# Antibody variants against a Malvaceae ADP-ribosyl cyclase/cyclic ADP-ribose hydrolase

Target sequence: MTPDNSIRQPKHEVFLSFRCEDTRKSFTCYLYDALREKGIGTYADFKELQRGEEISEALSKAIKESMISAIIFSQNYATSSWCLEELSQIMELRHSRGQLVVPIFYHVNPSDVRKQAGSFEKAFLEHEKNGIEKVQRWRLALTEQAT

Starting antibody Fv, numbered sequentially along each chain: VH: QVQLQQSGAELVKPGASVKLSCKASGYGYLQEPMYWVKQRPGQGLEWIGEILWLVGVTNFNEKFKSKATLTVDKSSSTAYMQLSSLTSEDSAVYYCTRGGHFAYWGQGTLVTVSA VL: DIQMTQSPASLSVSVGETVTITCRASENVGDNLAWYQQKQGKSPQLLVYAADILADGVPSRFSGSGSGTQYSLKINSLQSEDFGSYYCQHSLNGTFTFGGGTKLEIK

Here is the predicted structure of the unmutated complex.
Amino acid sequence: MTPDNSIRQPKHEVFLSFRCEDTRKSFTCYLYDALREKGIGTYADFKELQRGEEISEALSKAIKESMISAIIFSQNYATSSWCLEELSQIMELRHSRGQLVVPIFYHVNPSDVRKQAGSFEKAFLEHEKNGIEKVQRWRLALTEQAT
Amino acid sequence: QVQLQQSGAELVKPGASVKLSCKASGYGYLQEPMYWVKQRPGQGLEWIGEILWLVGVTNFNEKFKSKATLTVDKSSSTAYMQLSSLTSEDSAVYYCTRGGHFAYWGQGTLVTVSA
Amino acid sequence: DIQMTQSPASLSVSVGETVTITCRASENVGDNLAWYQQKQGKSPQLLVYAADILADGVPSRFSGSGSGTQYSLKINSLQSEDFGSYYCQHSLNGTFTFGGGTKLEIK
């Protein structure tokens, strides 16, 4: 069991989901700093390397304890199965508990996200080698990103 | 449908400031950056910077950090770029653009800096 | 900063010819590469993004290719509406740099 005395124990208003490769040193860092400067409790996992169950449990807890999940879609978001699994968990919470999900389209066309076209199509061709059922759930989560 | 309507041409004196506007219409603009691009007469394109509508986060081309200030007014769906300490090198057409790969462009605003 | 070198700077060609414009990046930019067309007196329009993906509504006679540091835009069977200026652009790491442009003129 992960101790509850971490710095992220205070209330989270926003959980940030993002692709570190695309945005860590730029947009996501600026967004994180701006939200915190405005007094908005923000959780962001800037680590790309994830550890087993401990990291997954902490991540799931952070999503559940946040008022809003903001998803930063970028060109290589869908190349990361970690990002896609995280997205699926966020969308499950949206469906089961009505959590607010805000997509942010950073340097990507929203229709490419919804239709898995462009760079997203390239990513999914690669993922289809790994499992049809998992891929279909990921596509559904992306297709639901409207407006 | 996505449309970007920019303010009209400006004729200004060296040393002055000017504030350009870009009104966004359609859905989804709040969830993307608004970008600004410069084009001097007979020359290529230069990215100035970007601003996220939701919280006002900016990112700039280093060349323009001290020249341009970006703001947004969500209630009027309008993005602004202020250019300060104008010189003849600032005479250009300025575009706002939106969409993941600069998919949608405003019509451009001509700024002419003349003594 | 990543430099974008575009060639040729200008090109005189006839309708029906095939044209190739090249763009070289000073560093590997991967798929973070786009191409734009600008007709005289008009705003730029996106042609190609992610190196080789045609934007919606762009005729199939346009194609992008390349990877790493070397990229090309090809226009097969040039049409009269294709004359204008063409720009490549990288978008790596949340910054944007355009090439110097290629002016495509009628012969």

All structures and effects described here are computed predictions about the binding interface, not measurements.

## L:N93Q

What does lengthening an amide in CDR-L3 do? L:N93Q is predicted to be neutral, so the starting design remains the reference. (H: and L: mark the antibody's heavy and light chains; unprefixed residues belong to the target.) Asparagine only grazes S26, while glutamine forms a backbone hydrogen bond with it, to no evident advantage.

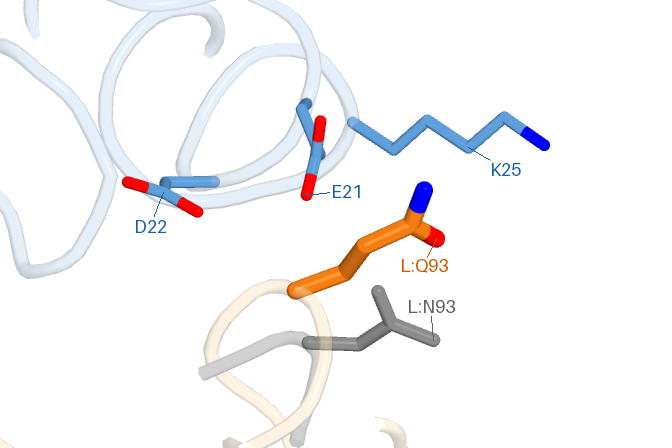
L:N93Q near E21, D22 and K25, with the old side chain gray, the new one orange and target residues blue. Throughout, dashed lines are the polar contacts of just the one model drawn; the discussion ignores those that don't recur across predictions.

## L:N93R

And a positive charge at the same position? With L:N93R, computed binding holds level and the reference stays. Arginine gives up the faint touch on S26 and finds no lasting partner, suggesting that this position contributes little at this stage.

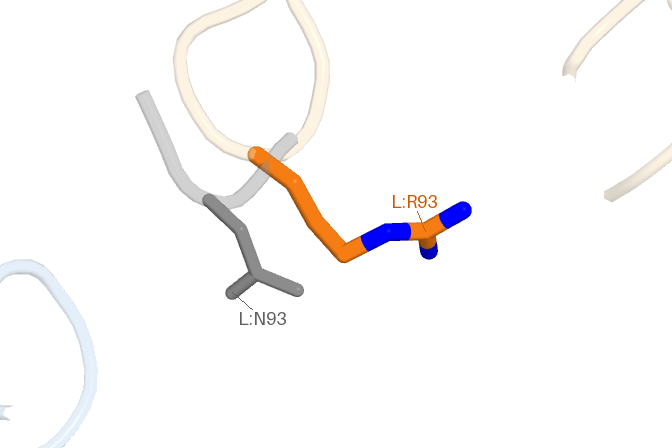
L:N93R, with no target residue near enough to be drawn.

## L:Y49G

What happens when a framework tyrosine loses its side chain? L:Y49G leaves the modelled interface about as good as before and is not adopted. Tyrosine hydrogen-bonds to D112 and rests against it, whereas glycine makes no steady contact. That pairing appears dispensable.

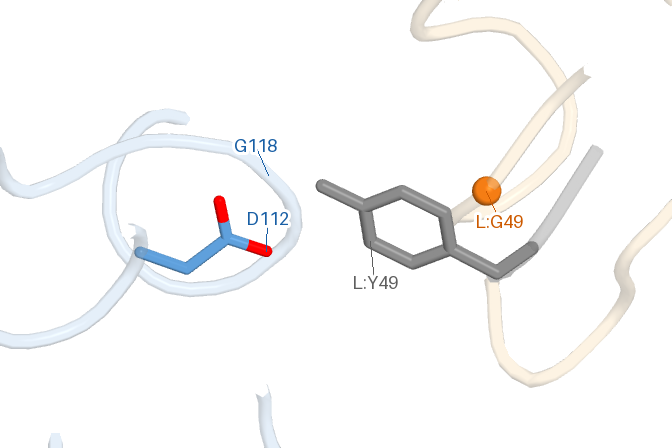
L:Y49G with target residues D112 and G118.

## L:F96N

How does a small amide compare with an aromatic ring in CDR-L3? L:F96N is predicted to be neutral, and phenylalanine stays. The ring lies against H107, which asparagine hardly reaches. Heavy-chain residues also contact this histidine, which may make the loss tolerable.

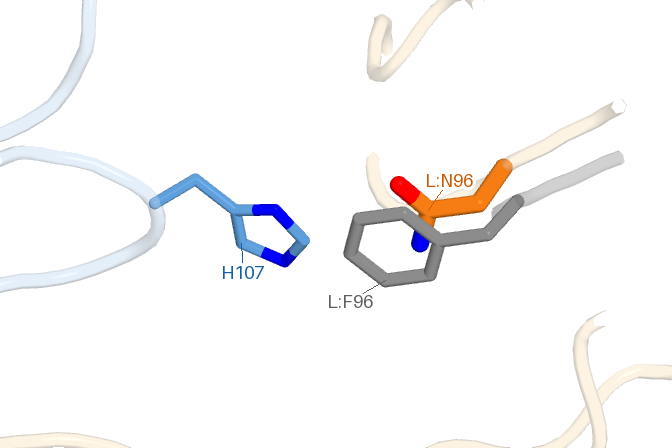
L:F96N beside target residue H107.

## L:S91E

What about adding an acid to this loop? L:S91E is predicted to stabilize the complex and becomes the reference. Serine brushes H107, and glutamate brushes both H107 and Q75. A longer side chain that accepts hydrogen bonds could suit these polar neighbours, but such light contacts do not really explain the gain.

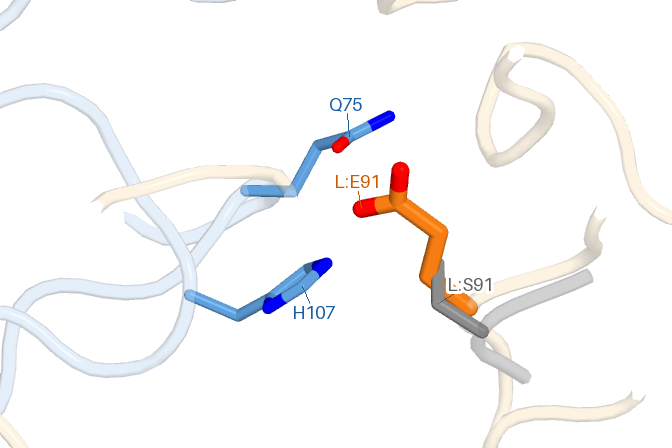
L:S91E with target residues Q75 and H107.

## H:E50S

What follows from trading a CDR-H2 glutamate for serine? H:E50S is predicted to be strongly deleterious and is discarded. Glutamate hydrogen-bonds to Y106 and packs against it; with serine, the antibody cannot be placed on the target with confidence. The carboxylate probably serves as an anchor that a short hydroxyl cannot replace, though no reliable structure is available to confirm this.

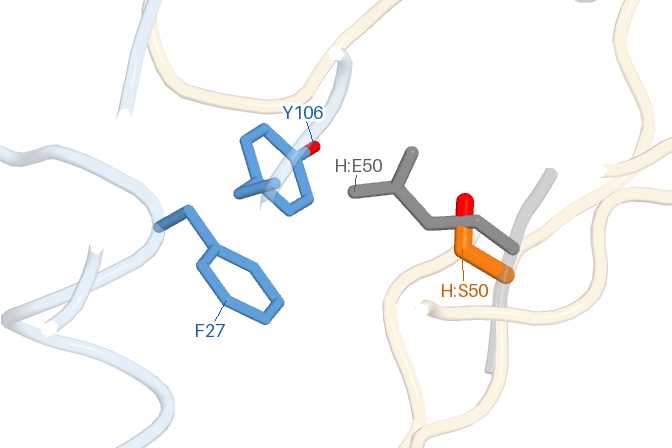
H:E50S with target residues F27 and Y106.

## H:G99Q

What does a side chain do at this CDR-H3 glycine? Computed binding goes up with H:G99Q, which joins L:S91E in the reference. Glycine has no steady contact, but glutamine hydrogen-bonds to N109 and leans on P110. Its polar tip and methylene stem plausibly suit an amide next to a proline ring.

Elsewhere, H:E50 gains packing with H107, while H:P33 and H:E50 lose theirs with Y106, and L:D31 loses a backbone hydrogen bond to Q75.

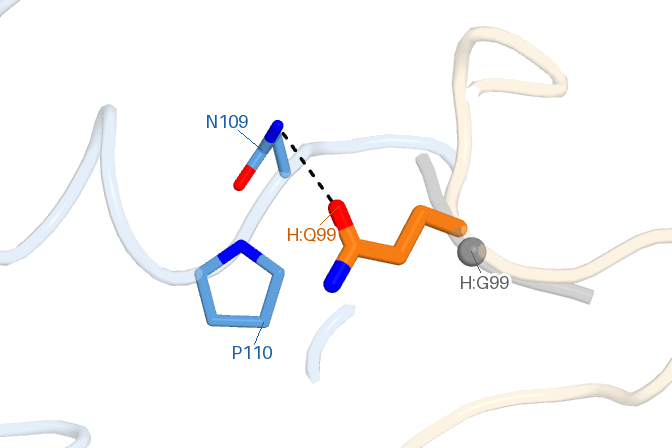
H:G99Q with target residues N109 and P110.

## L:N32H

How does histidine fare in place of a CDR-L1 asparagine? The modelled interface deteriorates with L:N32H, so the reference stands. One hydrogen bond to Q75 gives way to bonds with D22 and N76. H:P33 regains Y106 and L:D31 regains Q75, but packing is lost between H:E32 and P110, H:E50 and H107, and H:V57 and F27. Additional hydrogen bonds evidently need not make a better overall fit.

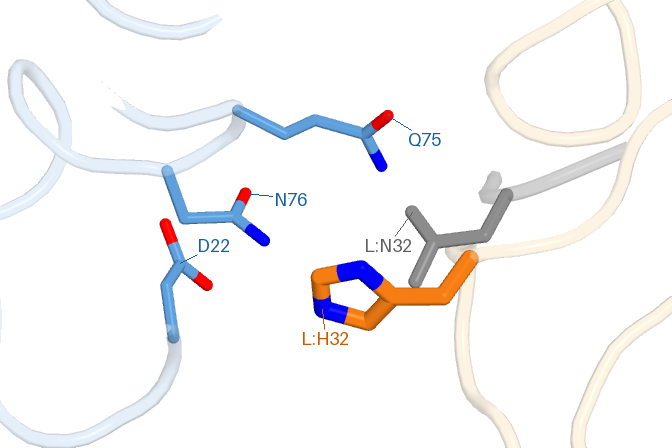
L:N32H among target residues D22, Q75 and N76.

## L:N32F

And a nonpolar ring there? L:N32F is predicted to destabilize the complex and is also set aside. Phenylalanine presses against D22 and Q75 but cannot hydrogen-bond to them. H:P33 and H:E50 gain packing with Y106, and H:Y35 bonds to the H107 backbone, without making up the difference. Both rings forfeit this position's hydrogen bond to Q75, so the polar site seems to prefer a compact amide.

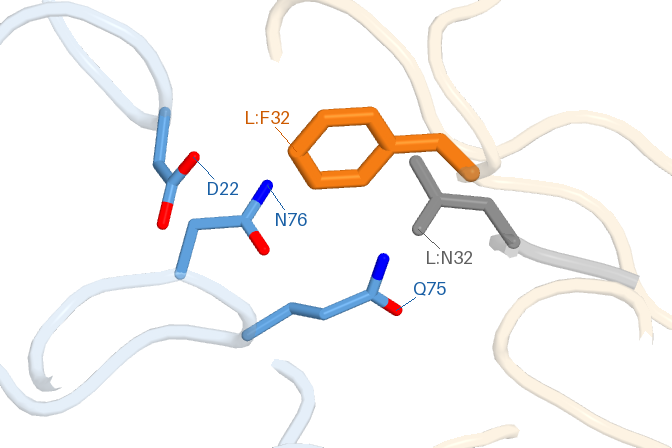
L:N32F among target residues D22, Q75 and N76.

## H:P33W

What if a CDR-H1 proline becomes tryptophan? Computed binding goes down sharply with H:P33W, and proline is kept. It only skims F105 and Y106, while tryptophan packs against Y106. New backbone hydrogen bonds link H:G100 to V108 and L:D31 to Q75, but H:E32 loses its packing with F105 and P110, and H:E50 with H107. The bulky indole may displace its neighbours, or the loop may need proline's rigidity.

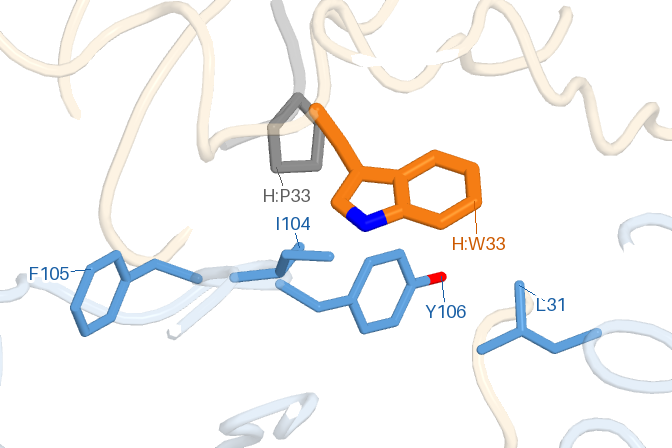
H:P33W with target residues L31, I104, F105 and Y106.

## L:D52K

What does reversing a charge in CDR-L2 do? L:D52K makes no appreciable difference to computed binding and is not carried forward. Aspartate forms a salt bridge with K122, whereas lysine has no lasting contact. The bridge may be worth little because water competes well for exposed charges.

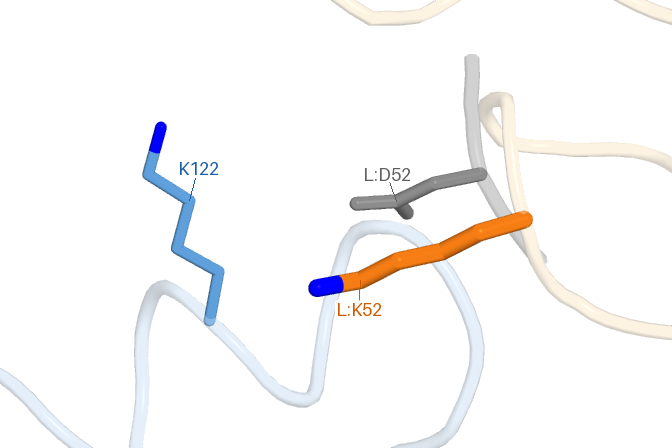
L:D52K with target residue K122.

## H:G100Y

How does tyrosine do at the next CDR-H3 glycine? H:G100Y is predicted to be neutral, leaving the reference as it is. Glycine lightly touches H107, V108 and N109, while tyrosine packs against H107 and V108. H:P33 and H:E50 also pick up Y106, and H:N59 picks up F27. However, H:E32 loses packing with F105 and P110, and H:L52 with I104, so gains and losses appear to cancel.

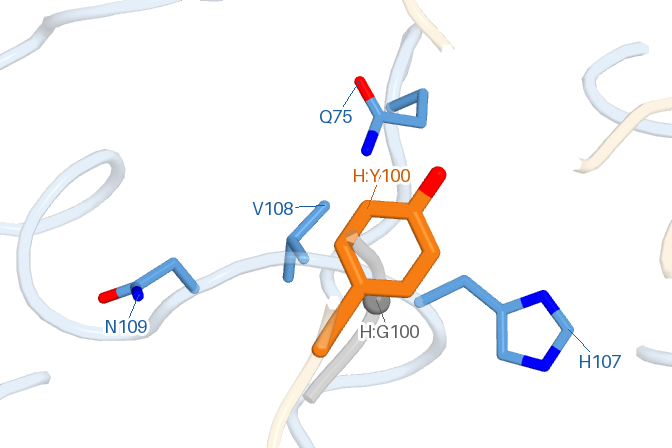
H:G100Y with target residues Q75, H107, V108 and N109.

## H:V55F

What comes of enlarging a hydrophobic residue in CDR-H2? The modelled interface improves with H:V55F, and this variant becomes the reference. Valine scarcely reaches L31. Phenylalanine nestles among V14, L35, I40, A70 and I104, nonpolar residues from strands, a helix and a loop. Burying a ring in this pocket is the likely source of the gain.

Meanwhile, H:P33, H:E50 and H:L52 gain packing with Y106, though H:E32 loses it with F105 and P110, and H:L52 with F27.

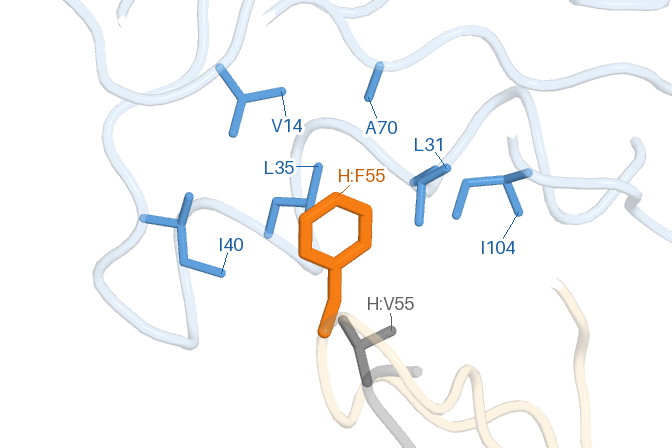
H:V55F among target residues V14, L31, L35, I40, A70 and I104.

## L:N93I

Back in CDR-L3, what does a branched, nonpolar side chain do? L:N93I is predicted to destabilize the complex severely and is dropped. In the current reference, asparagine hydrogen-bonds to the R24 backbone and packs against K25; isoleucine merely grazes E21 and S26. H:Y35 gains a bond to the H107 backbone and H:L52 gains packing with F27 and I104. Yet H:Q31 loses packing with F105, and H:E50 loses both its bond and its packing with H107.

Glutamine and arginine were tolerated here, but in the starting design, where asparagine was hardly engaged. The position may need polarity, or it may have grown more important as the interface shifted.

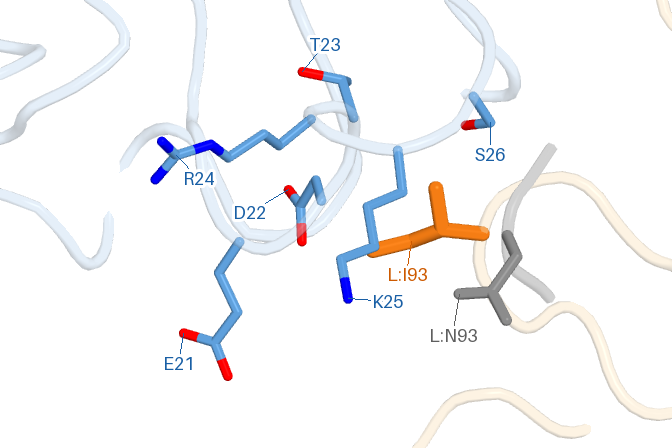
L:N93I beside the target stretch from E21 to S26.

## The resulting design

The best design combines L:S91E, H:G99Q and H:V55F. It is predicted to bind far better than the starting antibody, with a confidently modelled interface.

Its sequence: VH: QVQLQQSGAELVKPGASVKLSCKASGYGYLQEPMYWVKQRPGQGLEWIGEILWLFGVTNFNEKFKSKATLTVDKSSSTAYMQLSSLTSEDSAVYYCTRQGHFAYWGQGTLVTVSA VL: DIQMTQSPASLSVSVGETVTITCRASENVGDNLAWYQQKQGKSPQLLVYAADILADGVPSRFSGSGSGTQYSLKINSLQSEDFGSYYCQHELNGTFTFGGGTKLEIK

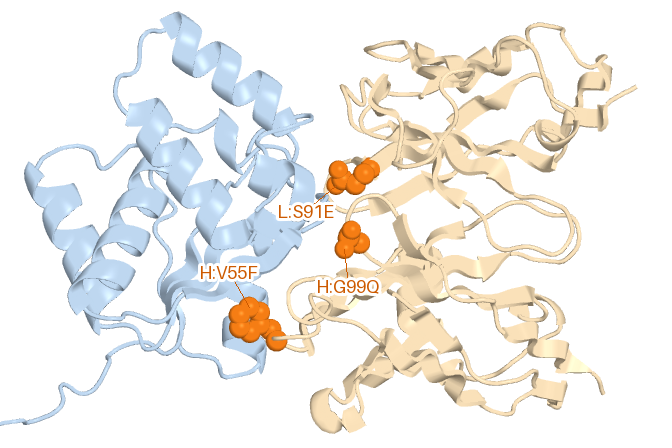
The whole final complex, with the target pale blue, the antibody pale orange and the side chains that differ from the start as orange spheres.

## What does this target want from a binder?

The predictions favor an aromatic ring at H:55, filling the pocket of V14, L35, I40, A70 and I104, with H:L54 and H:V57 covering nearby nonpolar surface. At Y106 and H107, they favor the carboxylate of H:E50, with compact H:P33 and glutamate at L:91 alongside. H:Q31 adds a backbone hydrogen bond to F105, although that position is untested.

Amides suit the polar surroundings: L:N32 for Q75, L:N93 for the R24 backbone, and glutamine at H:99, whose packing with P110 persists in the final model even though its bond to N109 does not.

The predictions argue against serine at H:50, tryptophan at H:33, rings at L:32 and isoleucine at L:93. L:Y49, L:D52, L:F96 and H:G100 each tolerate the one change tried, so a contact seen in a model is not necessarily one that predicted binding depends on.